Nanobody variants against a Saprospirales SCP2 domain-containing protein

This site on an SCP2 domain-containing protein from Saprospirales poses a mixed chemical problem. Its helices expose methionine, valine and leucine side chains, while the neighbouring loops and strand carry polar and positively charged groups. A binder has to cover the greasy surface without leaving those groups buried and unpartnered. All structures and outcomes here are computed rather than measured, with each ranking based on the interface of a predicted complex.

Target sequence: MTTKEVLMNLPKKVSPDAIEGVNTLFHFNLDGDDGENVTVGIKDGVAYSQEGLEGEPTCVVRAKSDNLMKILKGDMNPMMAVLTGKLKISNQGEMLKYAKLFGLM

Starting nanobody (VHH): ELQLVESGGGLVQAGGSLTVSCAASGRTSSNNLMGWSRQAPGKERELVAVIIQPPFTSYADTVKGRFTISRDNAKNTLYLQMNSLKPEDTAMYYCAAKLEYDLDKTYWGQGTQVTVSG

Predicted structure:
Amino acid sequence: MTTKEVLMNLPKKVSPDAIEGVNTLFHFNLDGDDGENVTVGIKDGVAYSQEGLEGEPTCVVRAKSDNLMKILKGDMNPMMAVLTGKLKISNQGEMLKYAKLFGLM
Amino acid sequence: ELQLVESGGGLVQAGGSLTVSCAASGRTSSNNLMGWSRQAPGKERELVAVIIQPPFTSYADTVKGRFTISRDNAKNTLYLQMNSLKPEDTAMYYCAAKLEYDLDKTYWGQGTQVTVSG
Repeated sequence: MTTKEVLMNLPKKVSPDAIEGVNTLFHFNLDGDDGENVTVGIKDGVAYSQEGLEGEPTCVVRAKSDNLMKILKGDMNPMMAVLTGKLKISNQGEMLKYAKLFGLM
Repeated sequence: ELQLVESGGGLVQAGGSLTVSCAASGRTSSNNLMGWSRQAPGKERELVAVIIQPPFTSYADTVKGRFTISRDNAKNTLYLQMNSLKPEDTAMYYCAAKLEYDLDKTYWGQGTQVTVSG
């Protein structure tokens, strides 16, 4: 599975009870300006993924695809990745709230 | 806009303990990612420990079980408690921080020297 495919499948792993009433929206940018983008969001308690950039994000995540895949597999520590710049996050508080849900922590 | 100042370094015998501190001023937040790196003579800088909030901590394999990172948000101070020190732990120890909303910048302190003899 590619990193993009993992992100596109994240909504299938979410418990509806855990996200009732939640609204959040993450943009994932993989491999820079010429790379791929995935939107992963929760709108009125319903989780979804969409290719490309949709809506106004509450958090932007930027990484190379290989690094994000290592983080998702547990092969790279996400906090060390943030400190070294391998994982860039525009809203660390929002990421902490939803990191386990999105497989980032 | 964020300043980091380390202190508490010094000379210690192998097997001993030492705590280094990092005072943060300016734009502080409990959601900032903070950490310690070290650089020994002739070696590359390596990450030692990181923390956002308890219990979200992580350690390099070389220091697990011996070092403890903690923070006091009321004092805006980061700590590294170092136990069972070895000569290999001799290095300049640097405090680092990544601000909650700053996508790119990591802030670094000037460092404090820890020397382990023996």

Numbering is sequential along each chain and follows no antibody scheme. Target residues are labelled as such, and all others belong to the nanobody. Each trial is made on the best design so far and compared with it.

Trial 1. Val50 to Met, in CDR2, ranks far worse. Valine sits against target Met79, Met80 and Leu83, in the middle of the hydrophobic patch. The mutant yields no reliable model of the complex, so its contacts are unknown, but the longer methionine may not fit there.

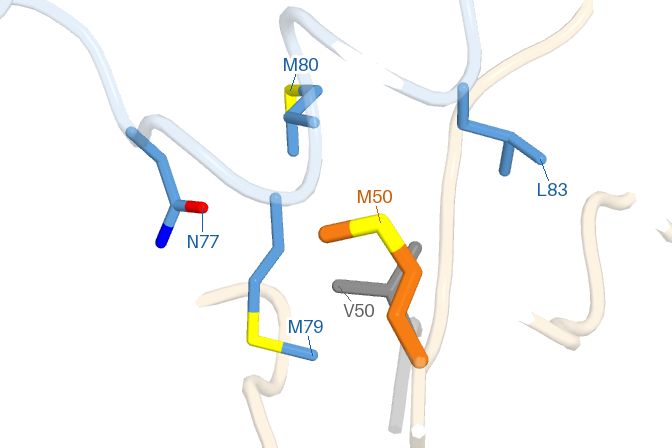
Val50 to Met, with the old side chain gray, the new one orange, and target Asn77, Met79, Met80 and Leu83 blue. Each close-up shows one of several predicted models, with close polar atoms joined by dashes; the description keeps to bonds found in a majority of the models.

Trial 2. Asn31 to Ser, Val50 to Ile, Ala96 to Phe and Thr106 to Met are together predicted to destabilize the complex. Ser31 keeps the backbone hydrogen bond to target Gln92, but Ile50 reaches only target Met79. Phe96 and Met106 both lie against target Leu83, whose backbone loses its hydrogen bond from Thr106. Added bulk around this helix may displace CDR3, since Glu100 and Tyr101 also lose contacts.

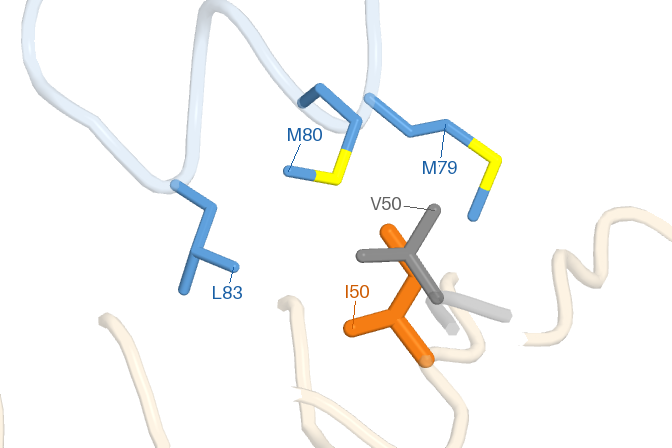
Val50 to Ile beside target Met79, Met80 and Leu83.

Trial 3. Leu103 to Pro, in CDR3, ranks better and is carried forward. Proline retains leucine's contacts with target Lys88, Ile89 and Ser90 but leaves target Arg62, which now forms a salt bridge with Asp104. The compact, rigid ring plausibly makes room for this charge pair or shapes the loop to suit it.

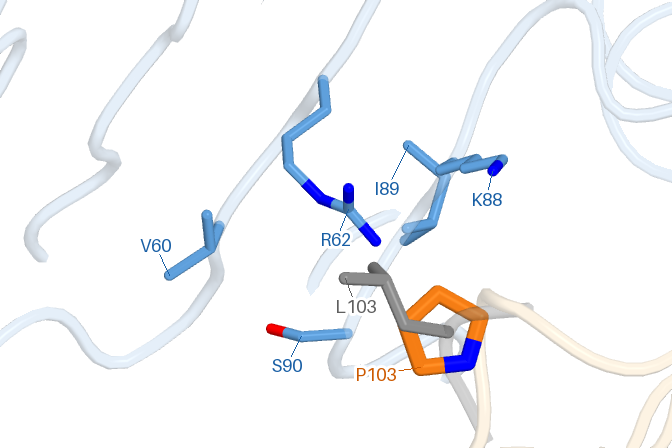
Leu103 to Pro beside target Arg62, Lys88, Ile89 and Ser90.

Trial 4. Gln53 to Asn, Pro54 to Glu and Pro55 to Gly, all in CDR2, are computed to be strongly unfavorable. The shorter Asn53 only grazes target Leu96, and positions 54 and 55 have no lasting contact before or after. Asn31 and Glu100 lose backbone hydrogen bonds to target Gln92, although Leu33 gains one. Removing both prolines may loosen a loop that helps position the rest of the interface.

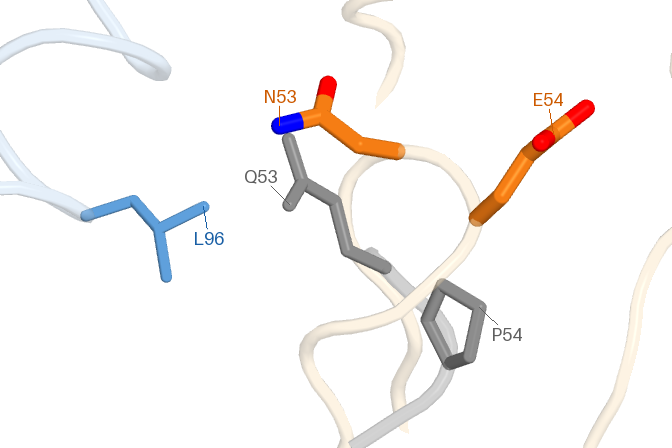
Gln53 to Asn and Pro54 to Glu, with target Leu96.

Trial 5. Leu33 to Arg, Val50 to Trp, Ile52 to Tyr and Lys98 to Leu rank far worse. The original residues cover target Met79, Met80, Val82, Leu83, Gln92 and Leu96, and the variant cannot be placed with confidence. A charge and two large rings probably suit this close-fitting, largely nonpolar surface poorly, though their effects cannot be separated.

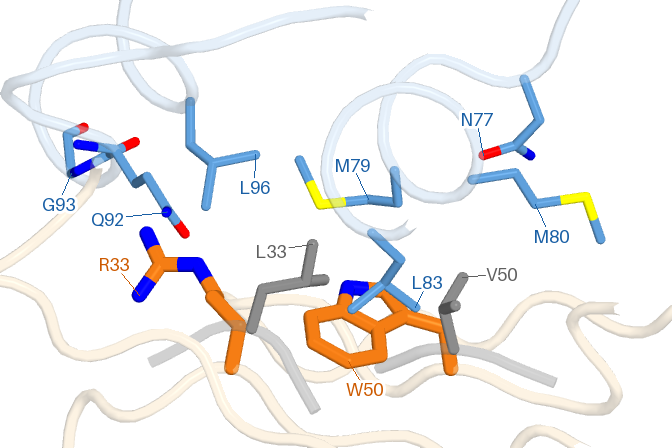
Leu33 to Arg and Val50 to Trp, with target Met79, Met80, Leu83 and Gln92.

Trial 6. Gly35 to Ala, Val50 to Leu, Ser58 to Arg and Asp104 to Leu are predicted to destabilize the complex greatly. Ala35 remains marginal to the interface, and Leu50 loses target Met80. Arg58 trades a hydrogen bond to target Asn77 for contact with target Met105. Leu104 touches target Lys88 but, being uncharged, cannot replace aspartate's salt bridges. The nanobody shifts, taking Leu33 off target Met79 and Val82.

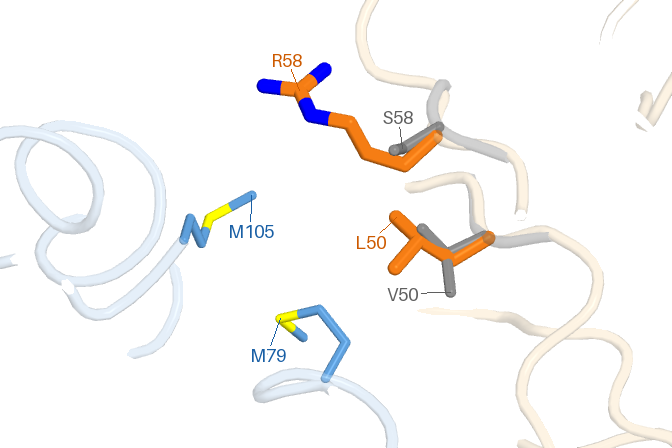
Val50 to Leu and Ser58 to Arg near target Met79 and Met105, with the old binder laid onto the new pose.

Trial 7. Phe56 to Val, Lys98 to Ser and Glu100 to Asn are computed to be favorable, and all are carried forward. Val56 keeps target Met79 and Leu96 while giving up target Met105. Ser98 exchanges lysine's packing against target Val82 and Leu83 for hydrogen bonds to target Gln92. Asn100 loses glutamate's backbone pairing but lies along target Ser90, Asn91 and Gln92, making other hydrogen bonds to that glutamine. The gain could come from this polar network, the smaller residue at 56, or both.

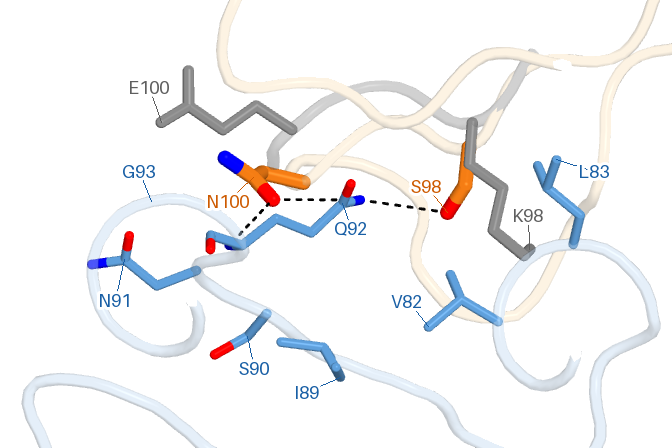
Glu100 to Asn and Lys98 to Ser, with target Val82, Leu83, Ser90, Asn91 and Gln92.

Trial 8. Asn32 to Asp, Val56 to Phe and Asn100 to Glu rank far worse. Position 32, in CDR1, only skims target Gln92 in either form. Phe56 touches target Leu96 but not target Met79, and Glu100 makes none of asparagine's hydrogen bonds. Losing those bonds is a plausible cost, although the larger ring at 56 may contribute.

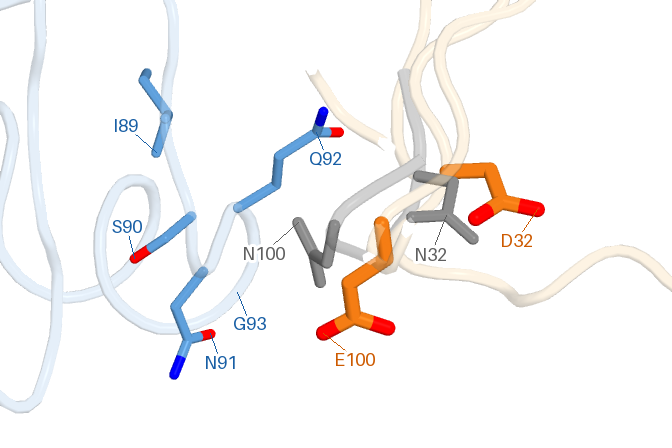
Asn100 to Glu and Asn32 to Asp near target Ser90, Asn91, Gln92 and Gly93.

Trial 9. Asn32 to Asp, Gln53 to Gly, Ser98 to Lys and Asn100 to Glu are predicted to stabilize the complex, and this becomes the best design so far. Asp32 stays peripheral, and Gly53 largely lets go of target Leu96. Lys98 lies against target Val82 and Leu83 while keeping a backbone hydrogen bond to target Gln92. Glu100 now pairs backbone to backbone with that glutamine and bonds to the backbone of target Gly93. Asp32 and Glu100 also appear in trial 8, so their value seems to depend on positions 53, 56 and 98.

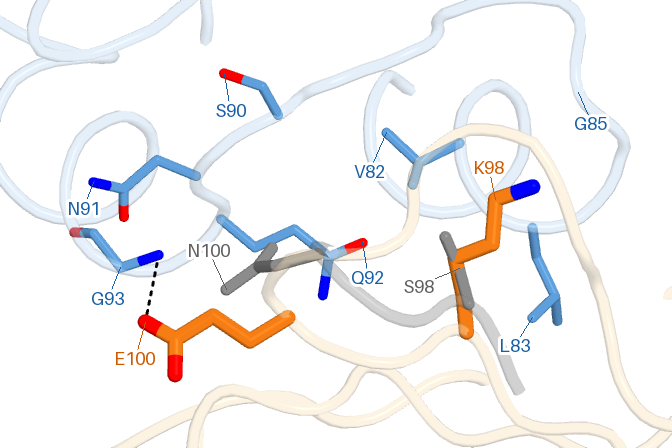
Asn100 to Glu and Ser98 to Lys, with target Val82, Leu83, Gln92 and Gly93.

Trial 10. Tyr101 to Ser is computed to be highly unfavorable. The CDR3 tyrosine rests on target Asn91, whereas serine finds no stable partner. Glu100 takes up that contact but loses its backbone pairing, Pro103 leaves target Lys88, and Asp104 loses target Arg62. This single mutation suggests that the ring braces much of CDR3.

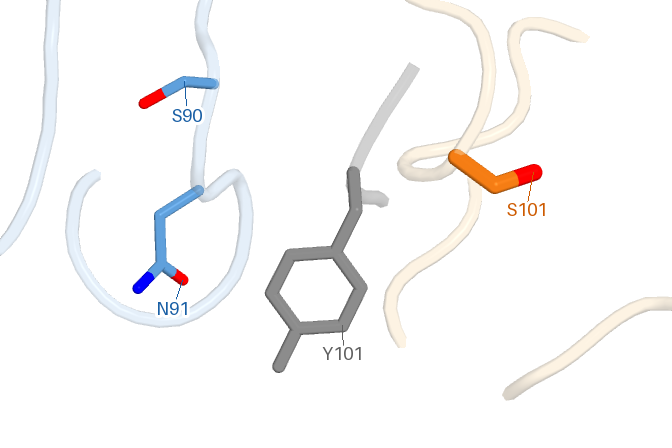
Tyr101 to Ser beside target Ser90 and Asn91.

Trial 11. With Ile52 to Leu, Glu100 to Asp and Pro103 to Ala, the design ranks far worse. Leu52 keeps target Leu96 but loses target Met79. Asp100 still hydrogen-bonds to target Gln92, though without the backbone pairing or the bond to target Gly93, and Ala103 hardly reaches the target. Even these conservative changes appear to sacrifice useful shape and reach.

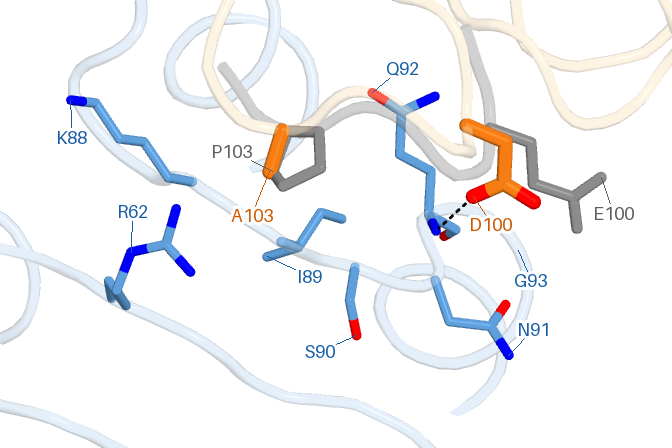
Glu100 to Asp and Pro103 to Ala, with target Arg62 and Lys88 through Gly93.

Trial 12. Val50 to Leu, Ser58 to Tyr, Tyr101 to Thr and Thr106 to Ala are predicted to be strongly destabilizing. Leu50 again loses target Met80, and Tyr58 leaves target Asn77 for target Met105. Thr101 loses target Asn91, while Ala106 lacks the hydroxyl that bonds to target Leu83. As in trial 6, the nanobody shifts, perhaps because both variants enlarge positions 50 and 58.

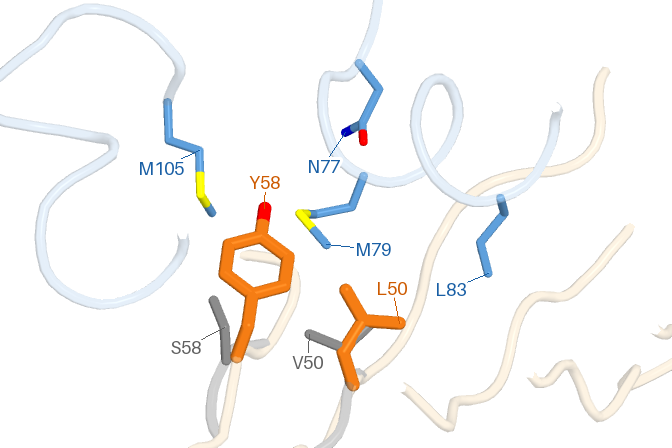
Val50 to Leu and Ser58 to Tyr near target Asn77, Met79, Leu83 and Met105, with the old binder laid onto the new pose.

Trial 13. Leu33 to Tyr, in CDR1, ranks far worse. Leucine covers target Met79, Val82 and Leu83, and tyrosine swaps the last of these for target Gln92. Glu100 loses its packing and backbone pairing with that glutamine, and Ile52 loses target Met79. The larger ring probably intrudes on space that the other loops use.

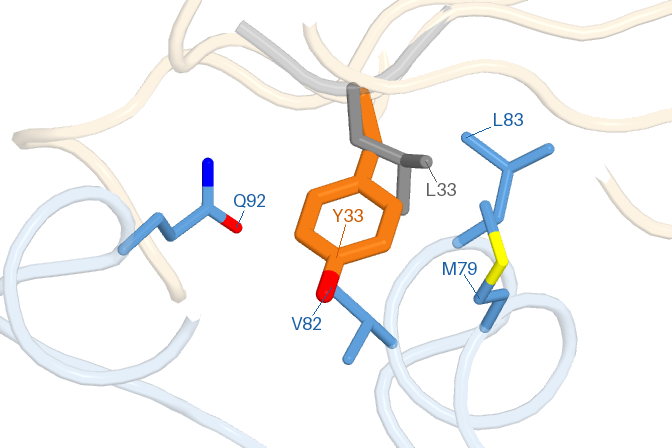
Leu33 to Tyr among target Met79, Val82, Leu83 and Gln92.

Trial 14. Asn31 to Asp, Ile52 to Leu, Glu100 to Arg and Asp104 to Glu are computed to be very unfavorable. Asp31 keeps its backbone bond but loses target Gly93, and Leu52 trades target Met79 for target Gln92. Arg100 makes only glancing contact, with none of glutamate's hydrogen bonds. Glu104 pairs with target Lys88 but not target Arg62, suggesting that length matters there as well as charge.

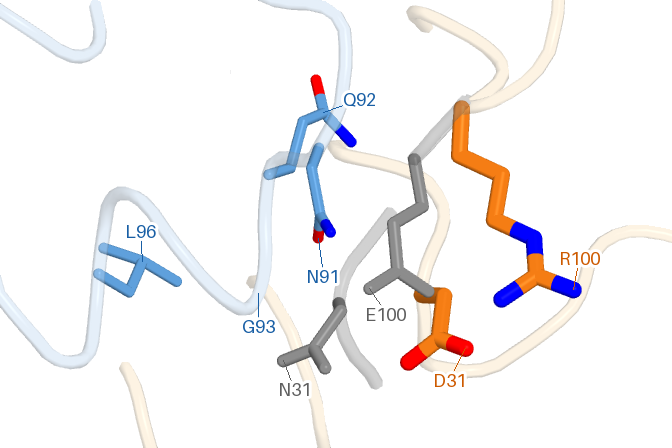
Glu100 to Arg and Asn31 to Asp near target Asn91, Gln92, Gly93 and Leu96.

Trial 15. Tyr59 to Ile leaves the ranking essentially unchanged and is not carried forward. Both side chains merely brush target Met80, so this CDR2 position probably contributes little to the interface.

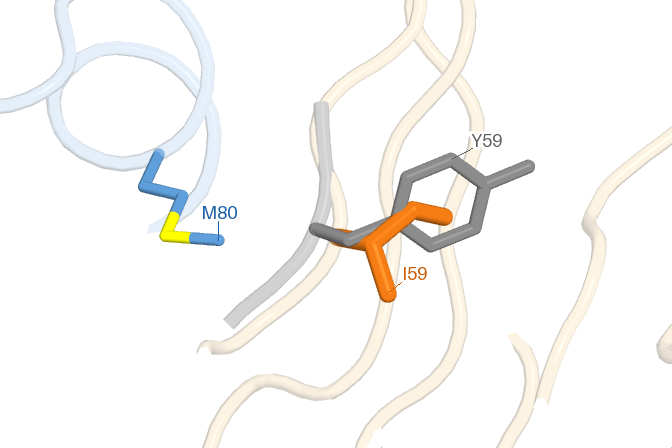
Tyr59 to Ile near target Met80.

Trial 16. Ser58 to Asn, Tyr101 to Asn, Asp104 to Gly and Thr106 to Val are predicted to destabilize the complex severely. Asn58 and Val106 still touch target Asn77 and Leu83, respectively, but their hydrogen bonds are gone. Asn101 and Gly104 make no persistent contact, removing the ring packing and the salt bridges. Any of these losses could contribute.

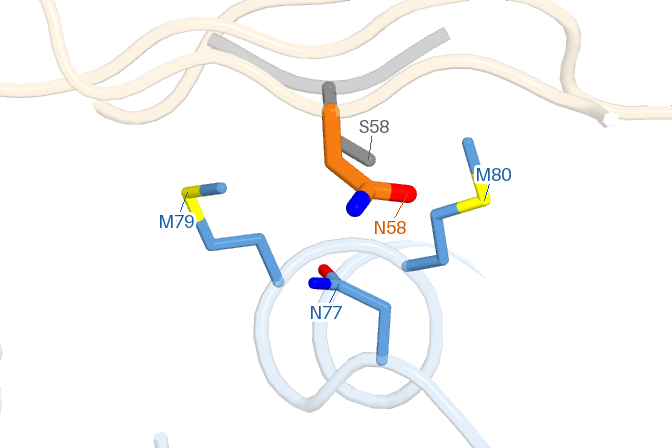
Ser58 to Asn beside target Asn77, Met79 and Met80.

Trial 17. Ser58 to Arg, Leu99 to Tyr and Asp104 to Asn rank far worse. Arg58 leaves target Asn77 to reach target Met105 and bond to the backbone of target Leu96. Position 99 stays on the fringe. Neutral Asn104 offers a hydrogen bond to target Lys88 in place of salt bridges, and Asn31 and Lys98 lose their bonds to target Gln92. Arginine's new contacts apparently do not compensate.

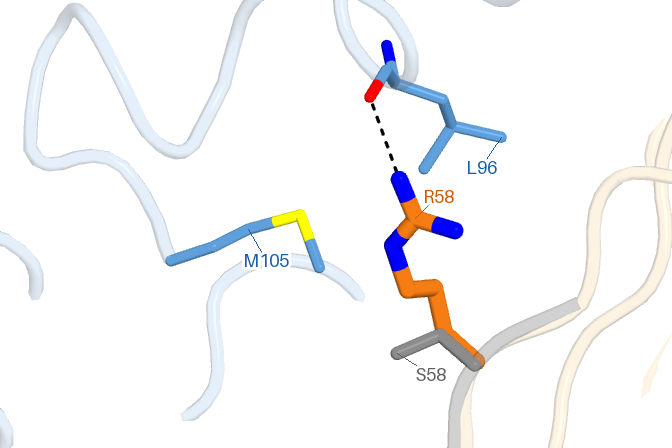
Ser58 to Arg near target Leu96 and Met105, with the old binder laid onto the new pose.

Trial 18. Thr57 to Ile, Glu100 to Asp and Pro103 to Ile are computed to be strongly unfavorable. Position 57 scarcely meets target Met79 either way. Asp100 again gives up the backbone pairing with target Gln92 and the bond to target Gly93. Ile103 touches the same residues as proline, yet Asp104 loses target Arg62. That bridge is also absent with Leu103, so bulk here may obstruct it.

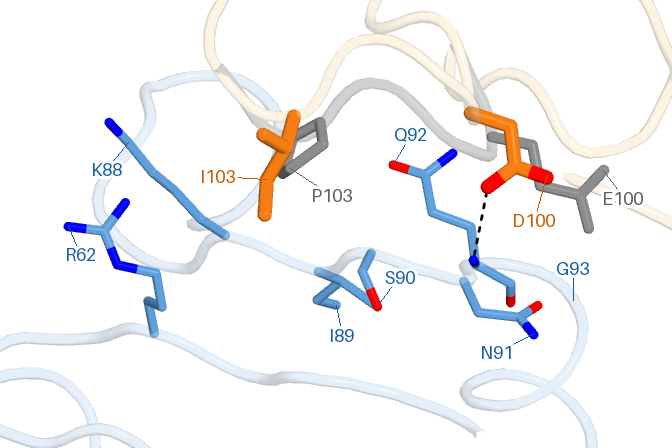
Pro103 to Ile and Glu100 to Asp, with target Arg62 and Lys88 through Gly93.

The best design overall is that of trial 9, which ranks far better than the start and has a confidently predicted interface. Its net mutations are Asn32 to Asp, Gln53 to Gly, Phe56 to Val and Leu103 to Pro.

Final sequence: ELQLVESGGGLVQAGGSLTVSCAASGRTSSNDLMGWSRQAPGKERELVAVIIGPPVTSYADTVKGRFTISRDNAKNTLYLQMNSLKPEDTAMYYCAAKLEYDPDKTYWGQGTQVTVSG

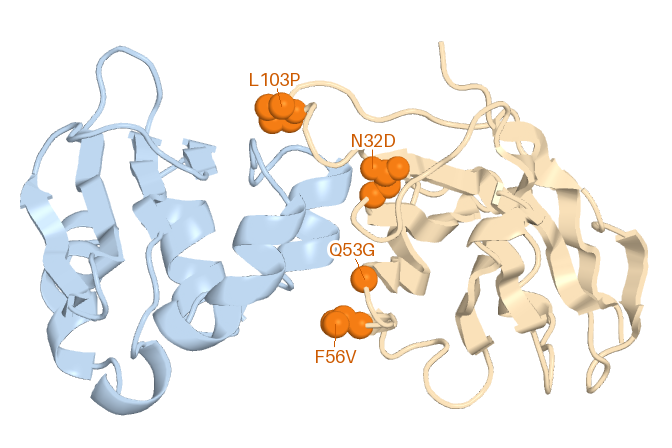
The final complex, with the target pale blue, the binder pale orange and side chains that differ from the start as orange spheres.

On the helical patch of target Met79, Met80, Val82, Leu83 and Leu96, the predictions favor modest aliphatic side chains: Leu33, Leu47, Val50, Ile52, Val56 and Ala96, joined by the long chain of Lys98. Small hydroxyl residues border it, with Ser58 bonding to target Asn77 and Thr106 to the backbone of target Leu83.

On the polar side, they favor Asn31, Lys98 and Glu100 holding target Gln92 through backbone hydrogen bonds, and the ring of Tyr101 on target Asn91. Compact Pro103 sits beside a short acid, Asp104, that bridges target Arg62 and Lys88.

Single mutations argue most directly against enlarging Leu33 or Val50 and against shrinking Tyr101. Combined mutations suggest, less directly, avoiding large residues at 58, replacement of Asp104 or Thr106, and removal of the CDR2 prolines.